Nanobody substitutions against a DUF2203 family protein

An arginine projects from a helix of the target, a DUF2203 family protein from a Planctomycetota bacterium, and meets the CDR2 loop of a nanobody. All structures here are modelled, so every effect on binding is a prediction rather than a measurement.

Target sequence: MITKSYDRRQASSLIPLLRSLAIEVQERAAEIERLEWLQEELAKTERAHKQELAELRAQIACHKLELRRTRLEIEALGCEVEHKGVLMIRIPSHRRSGREAFAWRIDQPNRLTDVADSAA

Starting nanobody: QVQLVESGGGLVQSGDSLRLSCTASGRTIRILSMGWYRQAPGKRRELVADIFENGSTNYADSVKGRFTISRDNTKDTVYLQMNSLKPEDTAVYYCNALLYTPPDSYWGKGTQVTVSS

Substitutions are always in the nanobody. Each variant is built on and compared with the template, the best design so far. Numbering is sequential along each chain and follows no antibody scheme.

1. Problem: Tyr100 in CDR3 lies against the target's Ile32, Glu36 and Lys64 and hydrogen-bonds to Glu36. Does Tyr100Leu hurt or help binding? Solution: It is predicted to hurt greatly. No reliable binding position emerges, probably because leucine offers neither the broad ring nor the hydroxyl.

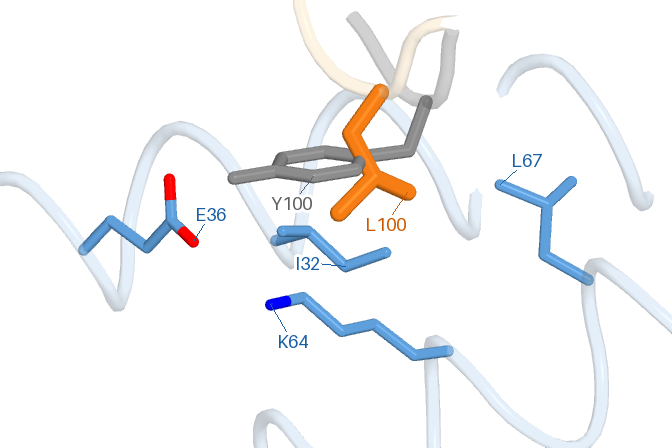
Tyr100Leu overlaid on the template's pose, with the old side chain gray, the new one orange, and target Ile32, Glu36, Lys64 and Leu67 blue. These views use one predicted model apiece and draw its polar contacts as dashes; the text follows the consensus of the predictions, so the two can differ.

2. Problem: Pro103 in CDR3 rests on the target's Val25, Ala29 and His83. After Pro103Asn, does the nanobody bind more or less avidly? Solution: Far less avidly, the prediction suggests. Its placement becomes uncertain, and a polar amide likely suits this largely nonpolar patch poorly.

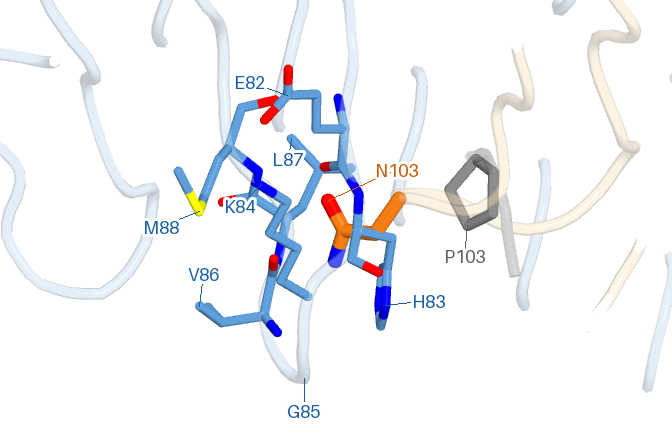
Pro103Asn overlaid on the template's pose, beside the target stretch from Glu82 to Met88.

3. Problem: Phe52 in CDR2 contacts the target's Lys64, Leu65 and Arg68. In CDR3, Pro103 sits on its patch and Ser105 grazes target Val81. Should Phe52Leu/Pro103Leu/Ser105Leu go into the affinity-maturation round? Solution: Yes; predicted binding improves greatly, and this becomes the template. Leu52 retains target Leu65 and Arg68, while Leu105 settles against Val81. Leu103 keeps proline's partners and adds target Gln26, Leu87 and a backbone hydrogen bond to His83. Elsewhere, hydrogen bonds form to target Arg68 and Arg71, and some packing is lost. Fuller nonpolar coverage may explain the gain, though no single substitution can take the credit.

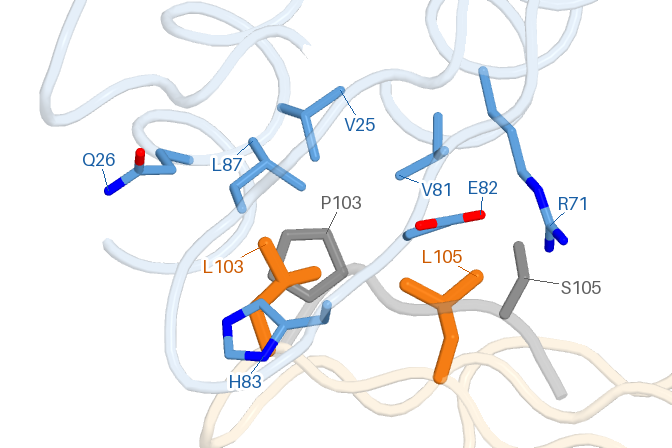
Pro103Leu and Ser105Leu among target residues including Val25, Gln26, Val81, His83 and Leu87.

4. Problem: Asp50 in CDR2 forms a salt bridge with the target's Arg68. Say whether Asp50Ser hurts or helps. Solution: It hurts predicted binding severely. The nanobody sits differently, and Ser50 finds no lasting partner, suggesting that the charge pair helps to anchor CDR2.

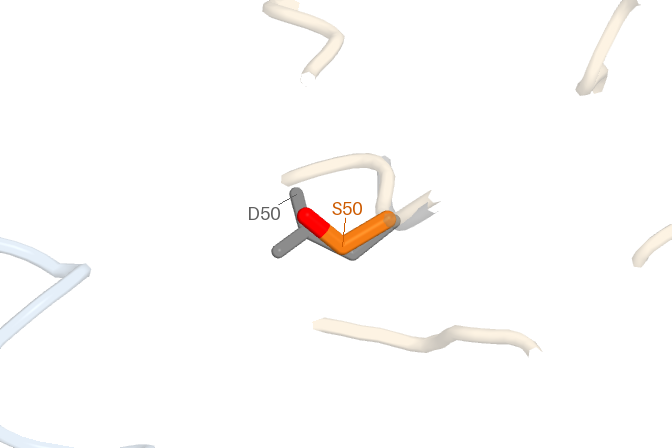
Asp50Ser with the template overlaid on the new pose and no target residue near enough to draw.

5. Problem: Asp50Glu lengthens the acid that pairs with target Arg68. Is binding more or less avid? Solution: Much less avid, as modelled. The salt bridge survives and nanobody Asn58 gains a hydrogen bond to Arg68, but Ser56 loses its bonds to that arginine and Leu52 leaves target Leu65. Charge alone seems insufficient, as the extra length may disturb the surrounding fit.

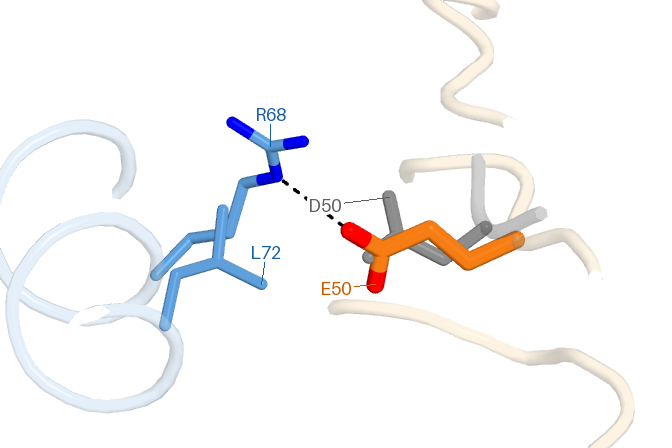
Asp50Glu beside target Arg68 and Leu72.

6. Problem: Arg30 in CDR1 forms salt bridges with the target's Glu36 and Glu40, Tyr100 hydrogen-bonds to its Glu36 and Lys64, and Leu103 covers its Val25 patch. Does Arg30His/Tyr100His/Leu103Tyr belong in affinity maturation? Solution: No; it is expected to undermine binding badly. No dependable complex forms in the model. Lost charge pairing, altered hydrogen bonding and crowding could each contribute.

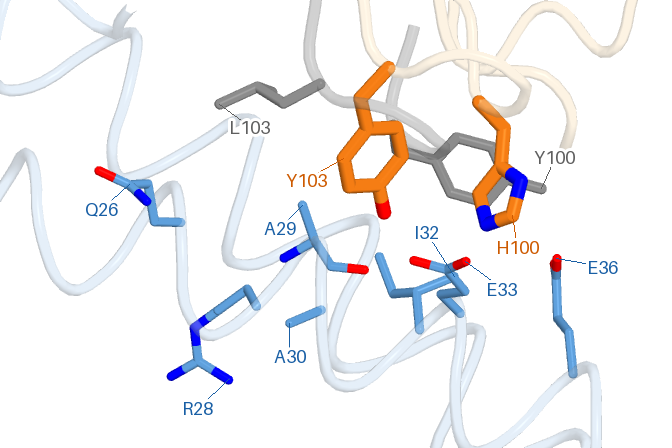
Leu103Tyr and Tyr100His overlaid on the template's pose, near target Gln26, Ala29, Ile32, Glu33 and Glu36.

7. Problem: In CDR2, Ile51 skims the target's Arg68 and Leu52 leans on its Leu65 and Arg68. Thr101 in CDR3 meets target Glu33. Does Ile51Leu/Leu52Ala/Thr101Ile hurt or help? Solution: It hurts, by prediction. Leu51 has no stable contact, Ala52 reaches only Arg68, and Ile101 adds target Ile32. Shrinking position 52 may cost more than the added packing returns, but the effects cannot be separated.

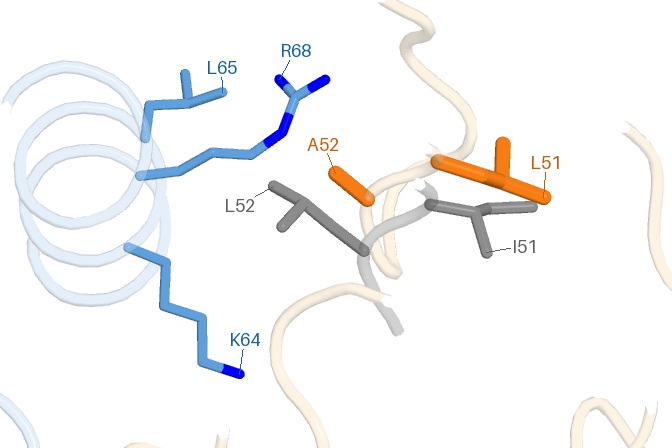
Leu52Ala and Ile51Leu with target Lys64, Leu65 and Arg68.

8. Problem: Asp104 in CDR3 only brushes the target's His83. After Asp104Gly, does the nanobody bind more or less avidly? Solution: Far less avidly, in the model. The nanobody shifts, Gly104 holds no steady contact, and neighbouring Leu103 loses both target Leu87 and its backbone bond to His83. Glycine may loosen the loop that positions this leucine.

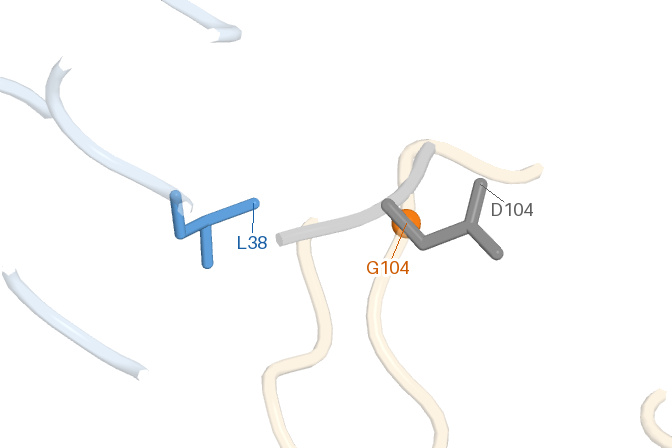
Asp104Gly with the template overlaid on the new pose, near target Leu38.

9. Problem: In CDR2, Asp50 and Glu53 pair with the target's Arg68 and Lys64, respectively, while Asn96 in CDR3 hydrogen-bonds to its Arg71. Should Asp50Glu/Glu53Met/Asn96Gly be carried forward? Solution: No; computed binding falls sharply. The nanobody cannot be placed with confidence. Asp50Glu is already damaging alone, and removing the other polar links may compound it.

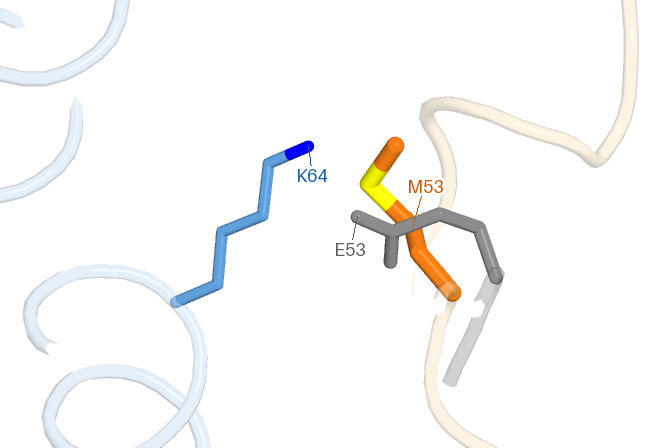
Glu53Met overlaid on the template's pose, beside target Lys64.

10. Problem: Asn58 in CDR2 lightly touches the target's Arg68 and Leu72, while Tyr100 and Leu103 both contact its helix around Ala29. Say whether Asn58His/Tyr100Gly/Leu103Trp hurts or helps. Solution: It is predicted to hurt a great deal. No convincing arrangement appears, perhaps because glycine leaves a gap while tryptophan overfills the adjoining space. The part played by His58 is unclear.

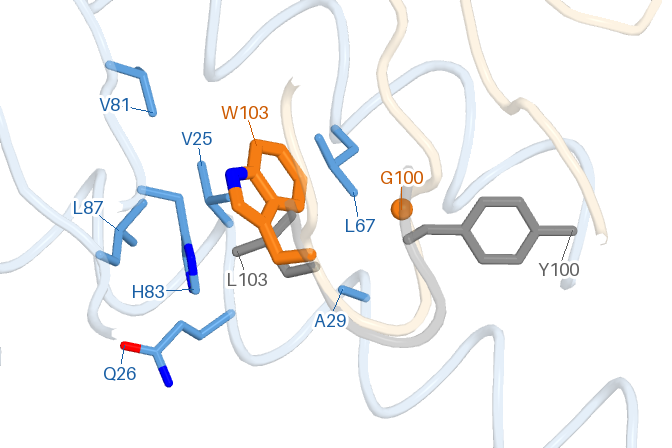
Leu103Trp and Tyr100Gly overlaid on the template's pose, near target Val25, Ala29, Leu67, His83 and Leu87.

11. Problem: Leu103 spans the target's helical Val25, Gln26 and Ala29 and its strand residues His83 and Leu87. Does Leu103His make binding more or less avid? Solution: Far less avid, according to the model. The complex is left poorly defined. As with asparagine, a polar side chain seems ill suited to this patch.

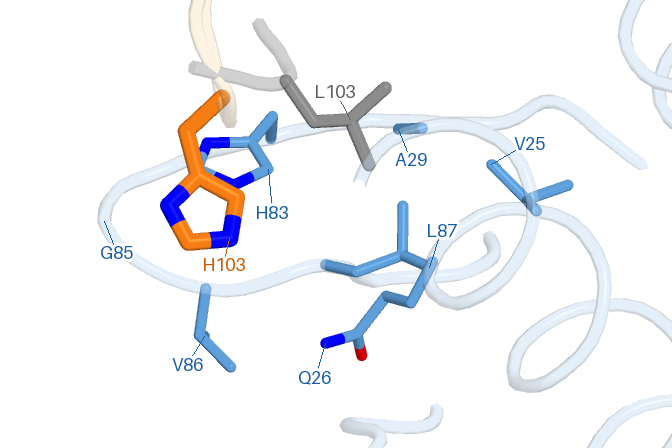
Leu103His overlaid on the template's pose, among target Val25, Gln26, Ala29, His83 and Leu87.

12. Problem: Ser33 in CDR1 and Asp104 make glancing contact with the target's Arg71 and His83, respectively, and Ser56 in CDR2 hydrogen-bonds to its Arg68. Should Ser33Gly/Ser56Thr/Asp104Glu enter affinity maturation? Solution: No; predicted binding suffers heavily. No trustworthy pose results. The contacts do not explain so large an effect from such modest changes.

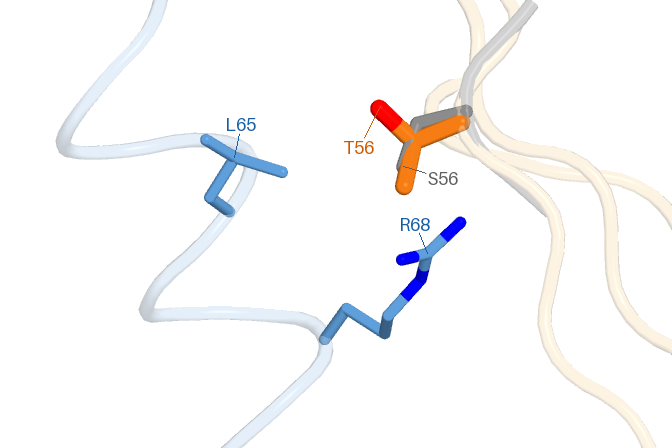
Ser56Thr overlaid on the template's pose, near target Leu65 and Arg68.

13. Problem: Ser56 bonds to target Arg68 through both its backbone and its hydroxyl. Does Ser56Ala hurt or help? Solution: Neither; predicted binding is about the same, and the template keeps serine. Ala56 preserves the backbone bond, and Leu105 picks up target Glu82. The hydroxyl appears dispensable.

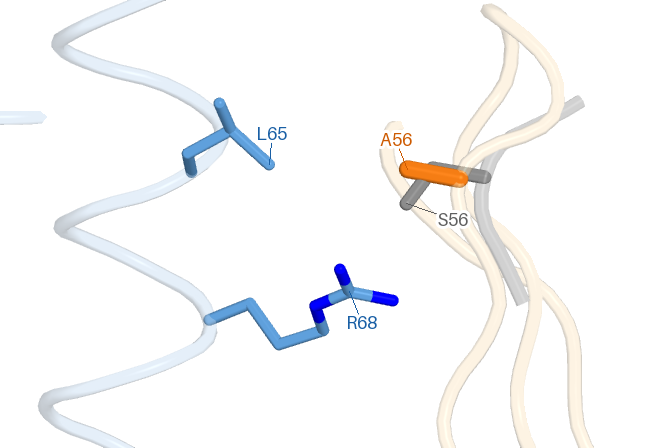
Ser56Ala beside target Leu65 and Arg68.

14. Problem: Leu32 in CDR1 nestles against the target's Lys64 and Leu67, while Ile51 and Thr57 in CDR2 just reach its Arg68. After Leu32Phe/Ile51Val/Thr57Ile, is binding more or less avid? Solution: Much less avid, by prediction. The model settles on no clear placement. Phenylalanine may crowd the helix, although the CDR2 changes could equally be responsible.

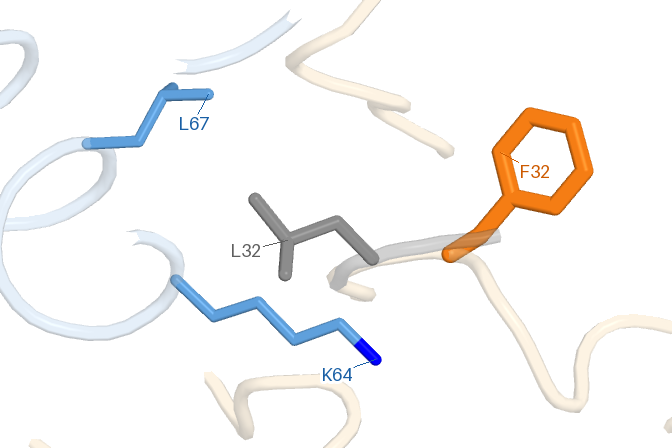
Leu32Phe overlaid on the template's pose, against target Lys64 and Leu67.

15. Problem: Arg30 pairs its positive charge with the target's Glu36 and Glu40. Should Arg30Phe go into the maturation round? Solution: No; it is expected to weaken binding greatly. The nanobody adopts another pose, with Phe30 against target Val81, His83 and Leu87. Losing the salt bridges probably frees CDR1, and the ring may favor surface that CDR3 occupies in the template.

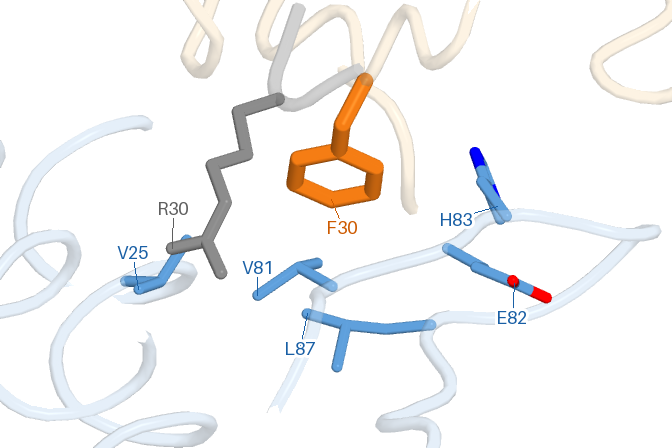
Arg30Phe with the template overlaid on the new pose, near target Val25, Val81, His83 and Leu87.

16. Problem: Glu53 in CDR2 lies along the target's Lys64 and forms a salt bridge with it. Say whether Glu53Asp hurts or helps. Solution: It helps predicted binding, and this becomes the template. Asp53 keeps the bridge, despite sitting near the like charge of target Glu36. Lys64 now rests against nanobody Leu52 instead of Tyr100, and Asn58 closes onto target Arg68. The shorter acid may let CDR2 fit more snugly.

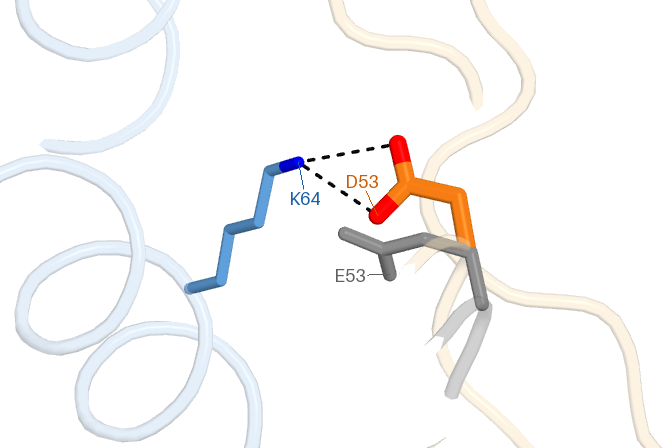
Glu53Asp beside target Lys64.

The best design overall carries Phe52Leu/Glu53Asp/Pro103Leu/Ser105Leu. Its interface is modelled with confidence, and it is predicted to bind far better than the starting nanobody.

Final sequence: QVQLVESGGGLVQSGDSLRLSCTASGRTIRILSMGWYRQAPGKRRELVADILDNGSTNYADSVKGRFTISRDNTKDTVYLQMNSLKPEDTAVYYCNALLYTPLDLYWGKGTQVTVSS

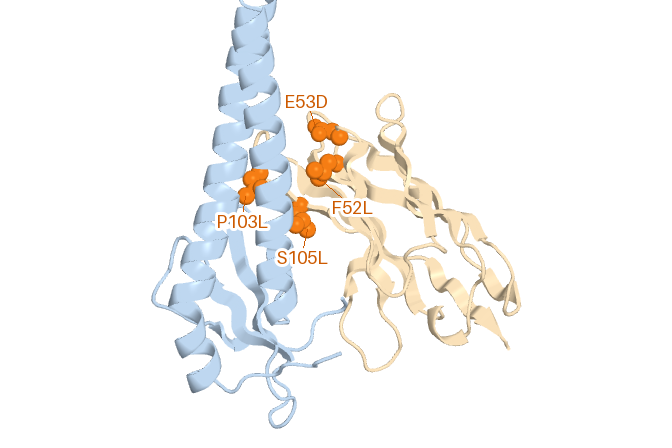
The final complex, with the target pale blue, the nanobody pale orange, and side chains that differ from the start as orange spheres.

What does this target want from a binder? Along its basic helix, the predictions favor short acids, with Asp50 facing target Arg68 and Asp53 facing Lys64, and with Leu32 and Leu52 packed alongside. Its acidic Glu36 and Glu40 are matched by the nanobody's Arg30. In CDR3, the favored design uses the ring and hydroxyl of Tyr100 against target Ile32 and Glu36, nonpolar Leu103 between helix and strands, and Leu105 on target Val81.

The predictions argue against removing the charge at nanobody position 30 or 50, lengthening Asp50, trading away Tyr100, or putting a polar side chain at 103. They also disfavor glycine at 104 while tolerating alanine at 56, so a residue's direct contacts are an incomplete guide to its importance.